# A minibinder at the acidic loops of a Crinkler domain protein

A loop aspartate, contacted by both helices of a 75-residue minibinder, marked the binding site on the target, a Crinkler effector protein N-terminal domain-containing protein from Glomeromycetes. All structures and binding effects described here were computed rather than measured.

Target sequence: MSVVISGTPIALFCLVRESKAPFKITLGRDNDVSDFKKIIKNEKPNDFAKIDIDNIKLWKLNEPVSSENIEELREITLQDNENVTLLIETNDIVDYWTEDQTPLKKSIHVIVELPGK

Starting binder sequence: SMLRRLQREEERLRRISTFYRARKKALKLMLIEAKERGDEERARRLEAEIEAVKLANASVWAVMQPVLERIAELQ

The predicted pose of the binder on its target:
Amino acid sequence: MSVVISGTPIALFCLVRESKAPFKITLGRDNDVSDFKKIIKNEKPNDFAKIDIDNIKLWKLNEPVSSENIEELREITLQDNENVTLLIETNDIVDYWTEDQTPLKKSIHVIVELPGK
Amino acid sequence: SMLRRLQREEERLRRISTFYRARKKALKLMLIEAKERGDEERARRLEAEIEAVKLANASVWAVMQPVLERIAELQ
Repeated sequence: MSVVISGTPIALFCLVRESKAPFKITLGRDNDVSDFKKIIKNEKPNDFAKIDIDNIKLWKLNEPVSSENIEELREITLQDNENVTLLIETNDIVDYWTEDQTPLKKSIHVIVELPGK
Repeated sequence: SMLRRLQREEERLRRISTFYRARKKALKLMLIEAKERGDEERARRLEAEIEAVKLANASVWAVMQPVLERIAELQ
């Protein structure tokens, strides 16, 4: 299922929990969080096989973490952590990164949480 | 001036885009309600309407992109 891109372009580096390699997603600020999840699954189909896209959670790192410090993110607590913000399905990307906000380079911006087993 | 005309066109296009984004959010709330009630036919219609609104907004941005490029050239 393809996603149409709309709004001011933005590039975000994502890291799946328990993963050691971040990946880049480019989309538009008028895209919504459900579009973001679809794009992630399309980019990494083998990593998300058999996972219901609606059960993926995306967390904004309120202060991006340098790509050289990825190990610090593997054990980050997501519950009750003021340093992360849950991306809500009905919101648009612009609700989290404004038109004037350029994400910090060489940094992880989003943690991808897979549903627990 | 050309710059001011382009800036007014950008403002017009952004207002249209804002309208489409607001409509999409309203439709997404209605979709949640339809799914909670098990109204499959209404949910399917709302999903189609949401996709149409997303395409409409993307069309606005396709028109806006050259306007933004011309503004950048003049500044």

That aspartate was the target's D30, one of an acidic group that included D32, D35, D92, D95 and E99. Beside it ran an uncharged segment of the target, from V4 to P9. The binder's first helix faced mainly the acidic residues, while its second helix extended from them along the uncharged segment. Each trial made one swap in the current lead, initially the starting design, and was judged against it.

## Around the central aspartates

The first trial swapped K to E at position 28, in the binder's first helix. The lysine had formed a salt bridge with target D32, hydrogen-bonded to S34 and the E89 backbone, and rested against T90. The swap was predicted to weaken binding greatly. The glutamate lay near target D92, and although binder K25 gained a bridge to that residue, binder R14 and R21 lost bridges to E99 and D92. Charge repulsion probably disturbed the fit along the helix.

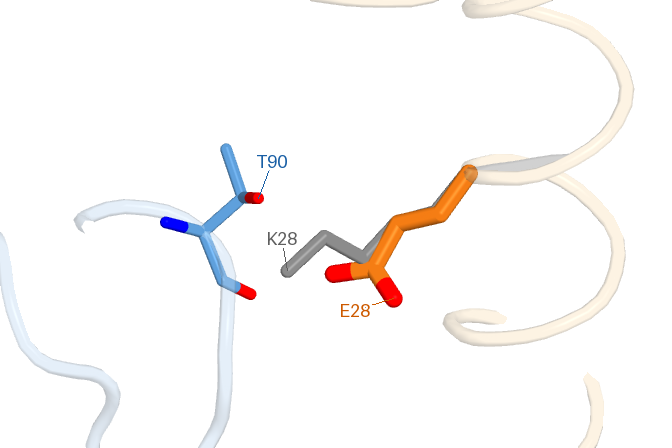
The K to E swap at position 28 near target T90, with the old binder laid onto the new pose and the old side chain in gray, the new in orange and target residues in blue. In every panel, a dashed line is a polar contact in that particular model; some don't hold up in repeat predictions, and the text doesn't count them.

The next swap was W to H at position 61, in the second helix, where the indole lay over target G7 and T8 and hydrogen-bonded to D30. The modelled interaction became much weaker. Histidine kept the hydrogen bond and touched G7 and D30, but no longer covered T8, suggesting that its ring was too small for this surface.

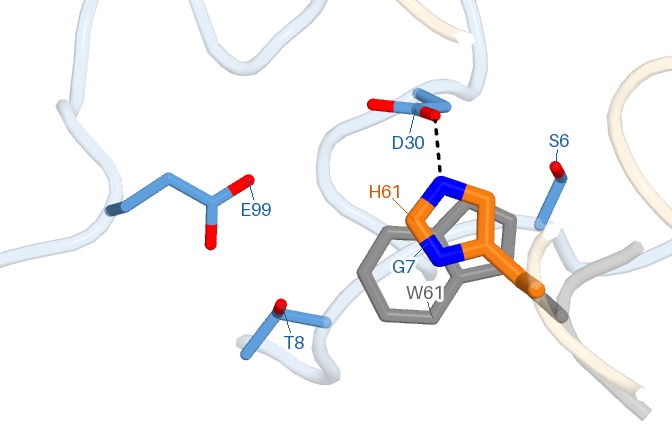
W to H at position 61, with target S6, G7, T8 and D30.

Position 28 then went from K to M, replacing the lysine that had linked target D32, S34, E89 and T90. This was computed to be favorable, and the variant became the current lead. Methionine gave up the polar bonds and lay against D32 and T90. A positive charge was evidently dispensable here, perhaps because a neutral, flexible chain could cover the surface without either glutamate's repulsion or the cost of stripping water from lysine.

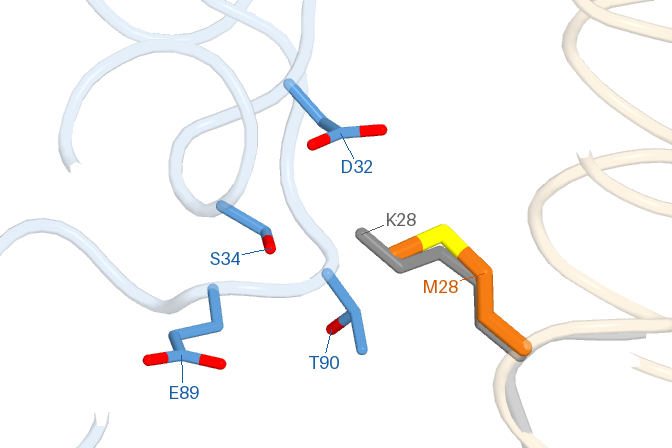
K to M at position 28, with target D32, S34, E89 and T90.

In the M28 lead, binder R21 rested on target D30 and formed salt bridges with D30, D92 and D95. Swapping R to H at position 21 was predicted to impair binding severely. Histidine still touched D30 and hydrogen-bonded to D92, but the bridges disappeared, as did the links from binder R14 to E99 and binder S17 to D30. Being shorter and mostly neutral, it probably could not span the carboxylates as arginine had.

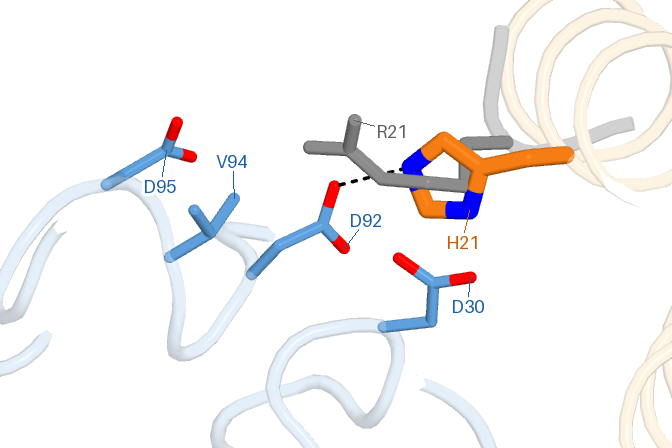
R to H at position 21, with target D30, D92, V94 and D95.

## The uncharged segment and its acidic border

A swap of W to Y at position 61 replaced an indole that now covered target S6, G7 and T8 while hydrogen-bonding to D30. It was predicted to diminish binding. Tyrosine lay against G7 and D30 but lost the hydrogen bond and the contacts with S6 and T8. Its loss was milder than histidine's, consistent with ring area mattering more than the hydrogen bond alone.

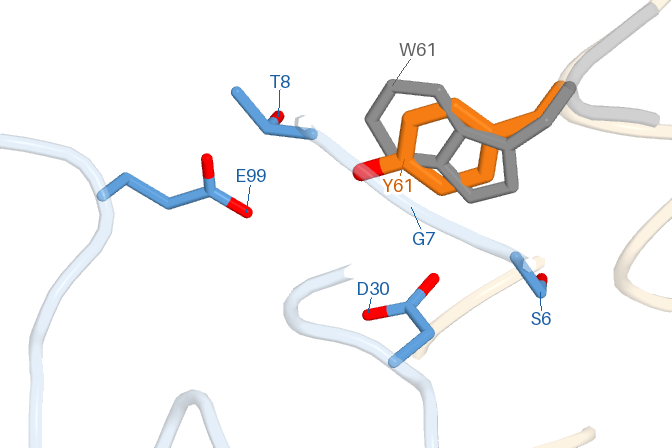
W to Y at position 61, with target S6, G7, T8 and D30.

On the first helix, K was swapped to Y at position 24. The lysine had lain along target D32, bridged to D32 and D92, and hydrogen-bonded to the D30 backbone. Predicted binding weakened sharply. The variant could not be placed reliably on the target, so its contacts offered no explanation, though a bulky neutral ring seemed a poor match for a space between carboxylates.

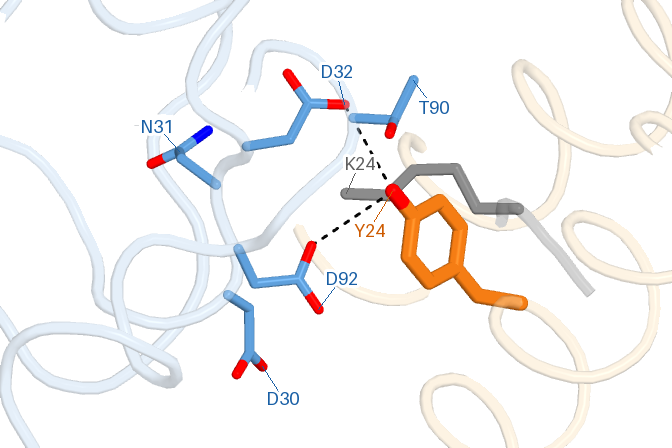
K to Y at position 24, with target D30, N31, D32 and D92.

The following trial swapped W to N at position 61, again replacing the ring that spanned target S6 to T8 and bonded to D30. The change was computed to be highly unfavorable. Asparagine hydrogen-bonded to S6 and D30 but provided none of the indole's packing. Together with histidine and tyrosine, it suggested that a broad face was needed over this segment, where glycine leaves the backbone accessible.

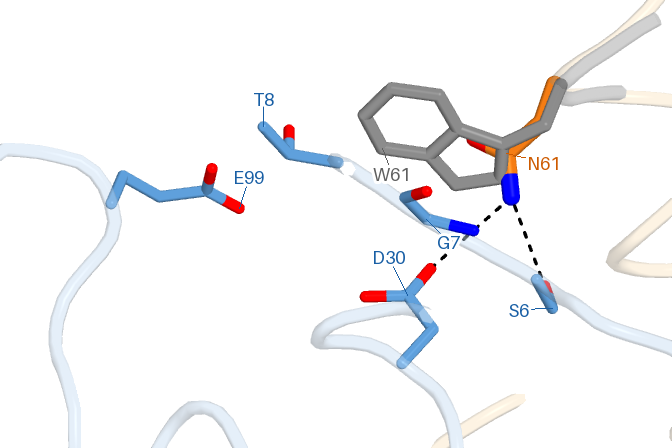
W to N at position 61, with target S6, G7, T8 and D30.

One helical turn away, the binder's alanine only grazed target V4, I5 and S6. With the swap of A to V at position 58, the modelled interaction got weaker. Valine made firmer contact with V4, but binder W61 lost its contact with S6. The branched side chain may have held the helix slightly away from the target.

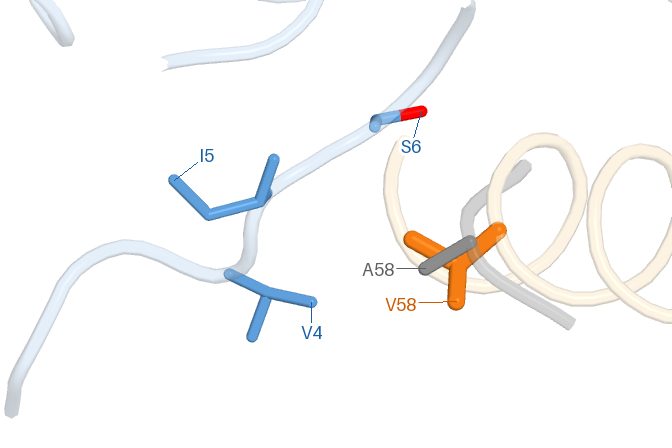
A to V at position 58, with target V4, I5 and S6.

Earlier in that helix, K was swapped to I at position 54. The lysine had formed salt bridges with target D32 and D35, while lying near the like-charged K38. The swap was predicted to impair binding heavily, and no dependable bound arrangement emerged. Isoleucine cannot pair with either aspartate, and that loss probably outweighed any relief from repulsion by K38.

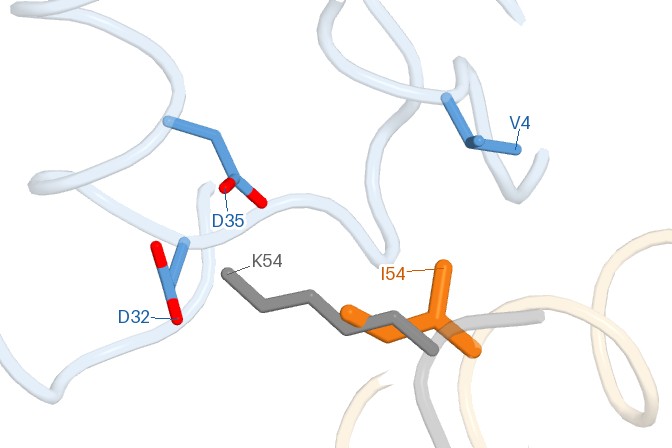
K to I at position 54, with target V4, D32 and D35.

## Along the first helix

The swap of I to L at position 32 altered a binder residue that only brushed target T90. Predicted binding was essentially unchanged, and the current lead was retained. Leucine made the same marginal contact, so the branching of this peripheral side chain seemed to matter little.

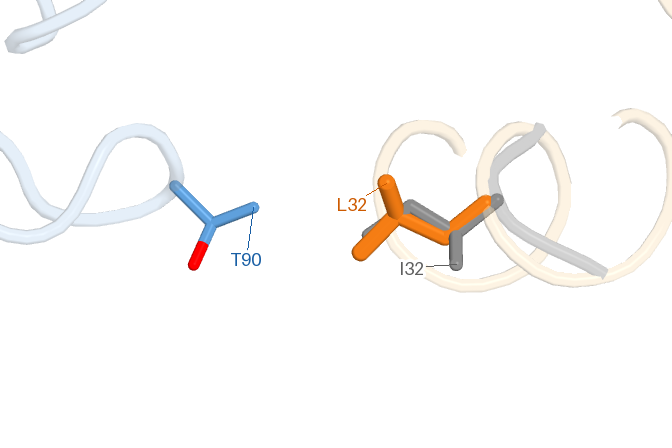
I to L at binder position 32, with target T90.

Next came K to I at position 24, replacing the lysine that joined target D32, D92 and the D30 backbone. This was predicted to weaken binding, though less than tyrosine had. Isoleucine scarcely reached D32, and binder N57 lost its hydrogen bond to S6. Binder K25 picked up a bridge to D92, while binder A58 and W61 gained contacts with V4 and D30, perhaps softening the loss. Both replacements at position 24 pointed to the value of a long, positive side chain.

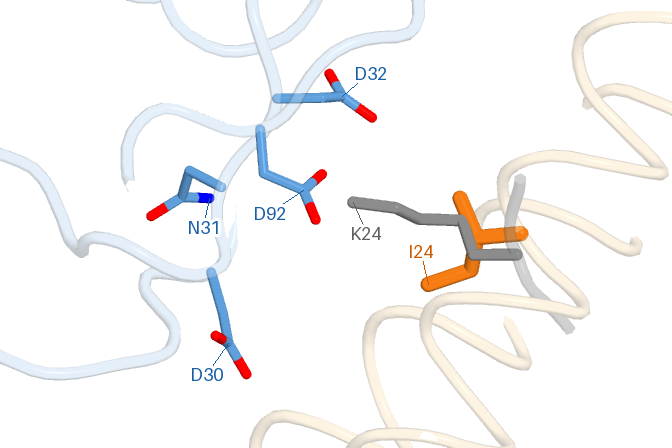
K to I at position 24, with target D30, N31, D32 and D92.

The neighboring lysine hydrogen-bonded to target N91 and formed a salt bridge with D95. Swapping K to I at position 25 was computed to be very unfavorable. Isoleucine made no lasting contact with the target, and binder M28 no longer rested on D32. The lysine's reach and charge had probably helped to seat this part of the helix.

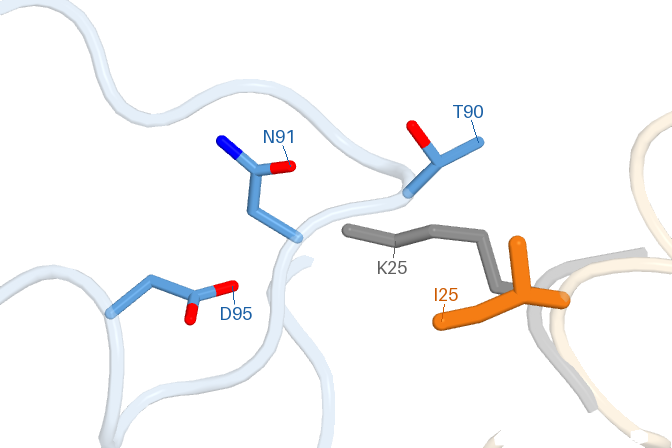
K to I at position 25, with target T90, N91 and D95.

Toward the binder's N terminus, R was swapped to Y at position 14, where arginine had formed a salt bridge with target E99. The modelled interaction became far weaker. Tyrosine only skimmed E99, suggesting that this outlying charge pair helped to anchor the helix despite its place at the edge of the site.

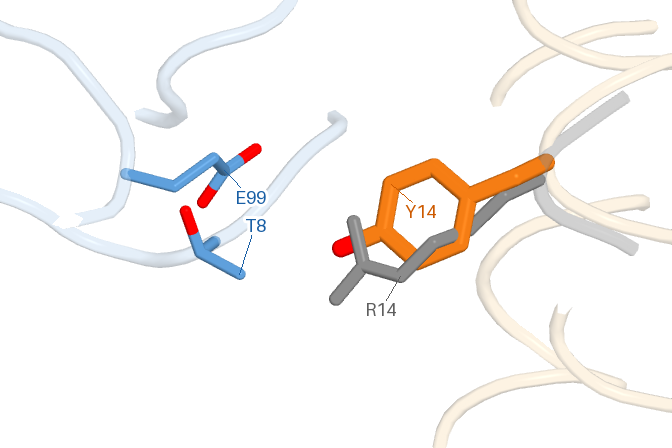
R to Y at position 14, with target T8 and E99.

## The second helix and outlying positions

The swap of A to I at position 58 replaced the methyl group lying lightly against target V4, I5 and S6. It was predicted to diminish binding greatly. Isoleucine pressed against V4, but binder L55 lost its own contact with V4 and binder W61 lost S6. The penalty exceeded valine's, as expected if added bulk wedged the helix away from the target.

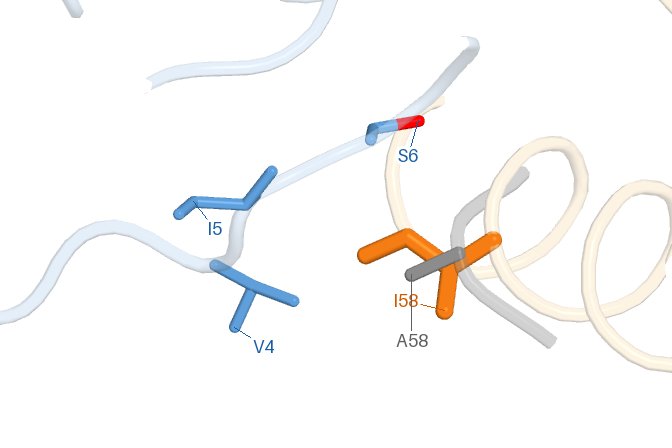
A to I at position 58, with target V4, I5 and S6.

At position 54, the lysine bridging target D32 and D35 near K38 was next changed, K to R. The swap was predicted to strengthen binding and was carried forward with M28 in the current lead. Arginine kept both bridges and also lay against D35, while binder A58 settled onto V4, although K38 remained close. Unlike isoleucine, it preserved the charge, and its broad guanidinium group probably fitted the aspartates better than lysine's amine.

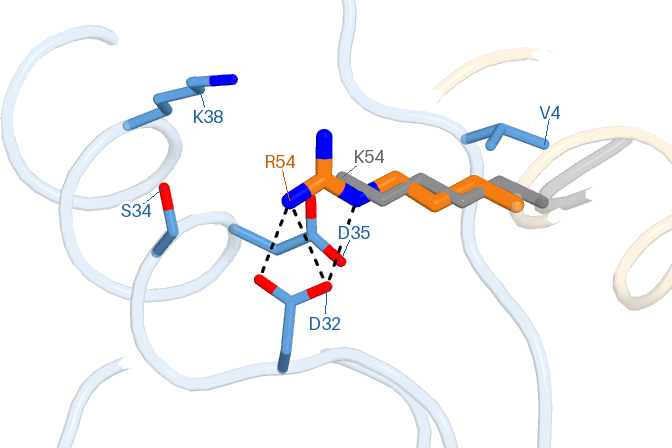
K to R at position 54, with target V4, D32, S34, D35 and K38.

A swap of Q to E at position 7 changed a first-helix residue that had no persistent contact with the target. The computed effect was negligible, and the swap was not kept. Glutamate also stayed clear of the target, presumably too distant for the acidic site to repel it appreciably.

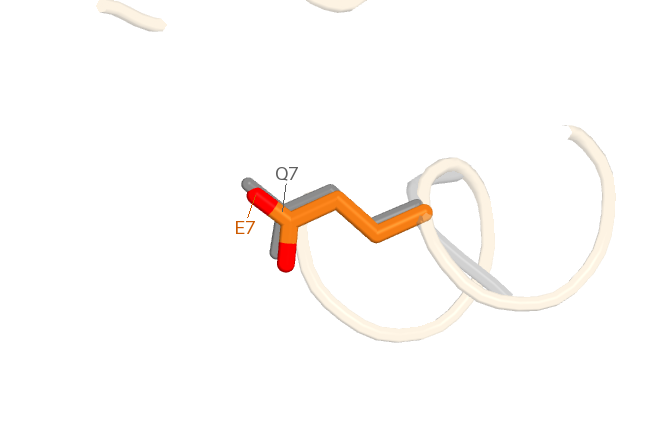
Q to E at position 7, with no target residue close enough to be drawn.

Another trial swapped R to A at position 42, a second-helix residue that likewise did not engage the target. Predicted binding stayed about level, leaving the current lead in place. Alanine made no contact either, which suggested that the binder's positive charges mattered mainly where they met specific partners.

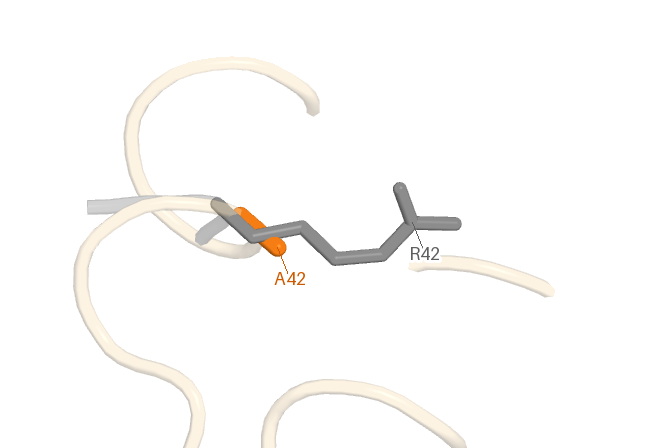
R to A at position 42, with no target residue close enough to be drawn.

The alanine now resting on target V4 was then replaced, A to K at position 58. This was predicted to weaken binding drastically, and the modelling gave no trustworthy placement of the binder. As with valine and isoleucine, lack of room was the likely cause, perhaps compounded by putting a charge against a nonpolar residue.

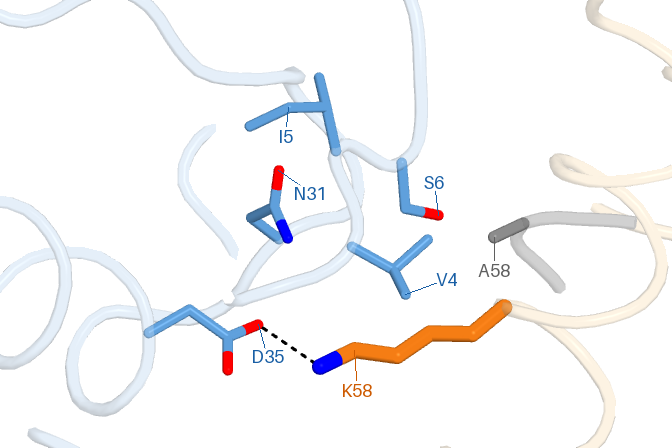
A to K at position 58, with target V4, I5, S6, N31 and D35.

One turn beyond binder W61, Q was swapped to L at position 65, where glutamine had made no consistent contact with the target. The swap was predicted to boost binding, and the variant became the current lead. Leucine lightly touched target G7, T8 and P9, and binder W61 gained contact with T8. Leucine may have extended the nonpolar surface and steadied the indole, although such light contacts explained the gain only in part.

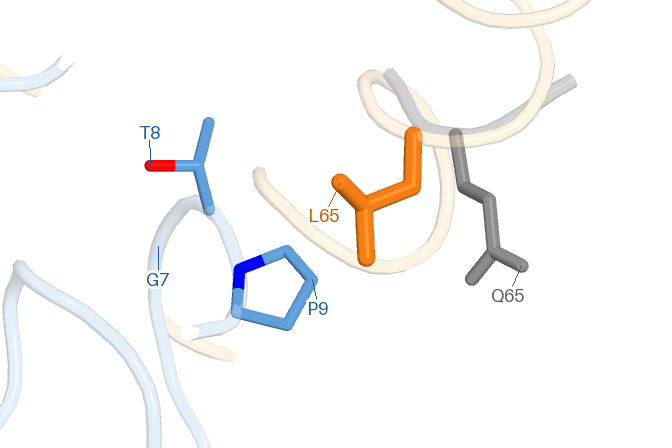
Q to L at position 65, with target G7, T8 and P9.

## The assembled interface

The best design combined K to M at position 28, K to R at position 54 and Q to L at position 65. It was predicted to bind much more strongly than the starting design, and its interface was modelled with confidence.

Final binder sequence: SMLRRLQREEERLRRISTFYRARKKALMLMLIEAKERGDEERARRLEAEIEAVRLANASVWAVMLPVLERIAELQ

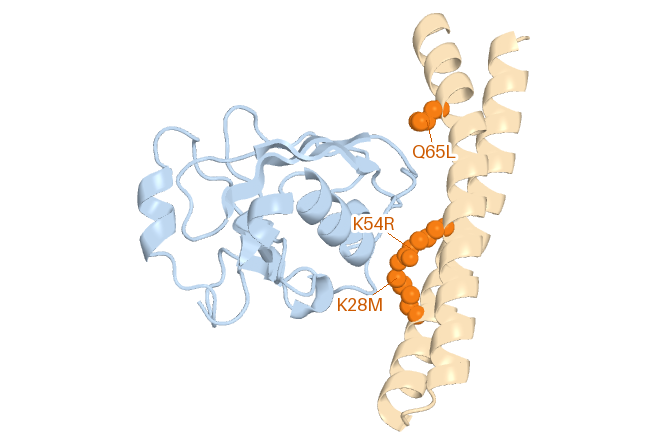
The whole final complex, with the target in pale blue, the binder in pale orange and the side chains that differ from the start as orange spheres.

Over the target's acidic loops and helices, the predictions favored long, positive side chains on the binder: R14 toward E99, R21 among D30, D92 and D95, K24 between D32 and D92, K25 toward N91, and arginine in preference to lysine at position 54, against D32 and D35. Position 28 was the exception, where neutral methionine over target D32 and T90 was preferred. Binder S17 and N57 supplied hydrogen bonds to D30, and binder L55 covered V4, but these positions were not varied.

Along the uncharged segment, the predictions favored a close fit, with a small alanine at position 58, a broad tryptophan at position 61 and a nonpolar leucine at position 65. They argued against a negative charge at position 28, neutral replacements at positions 14, 21, 24, 25 and 54, added bulk at position 58, and smaller side chains at position 61.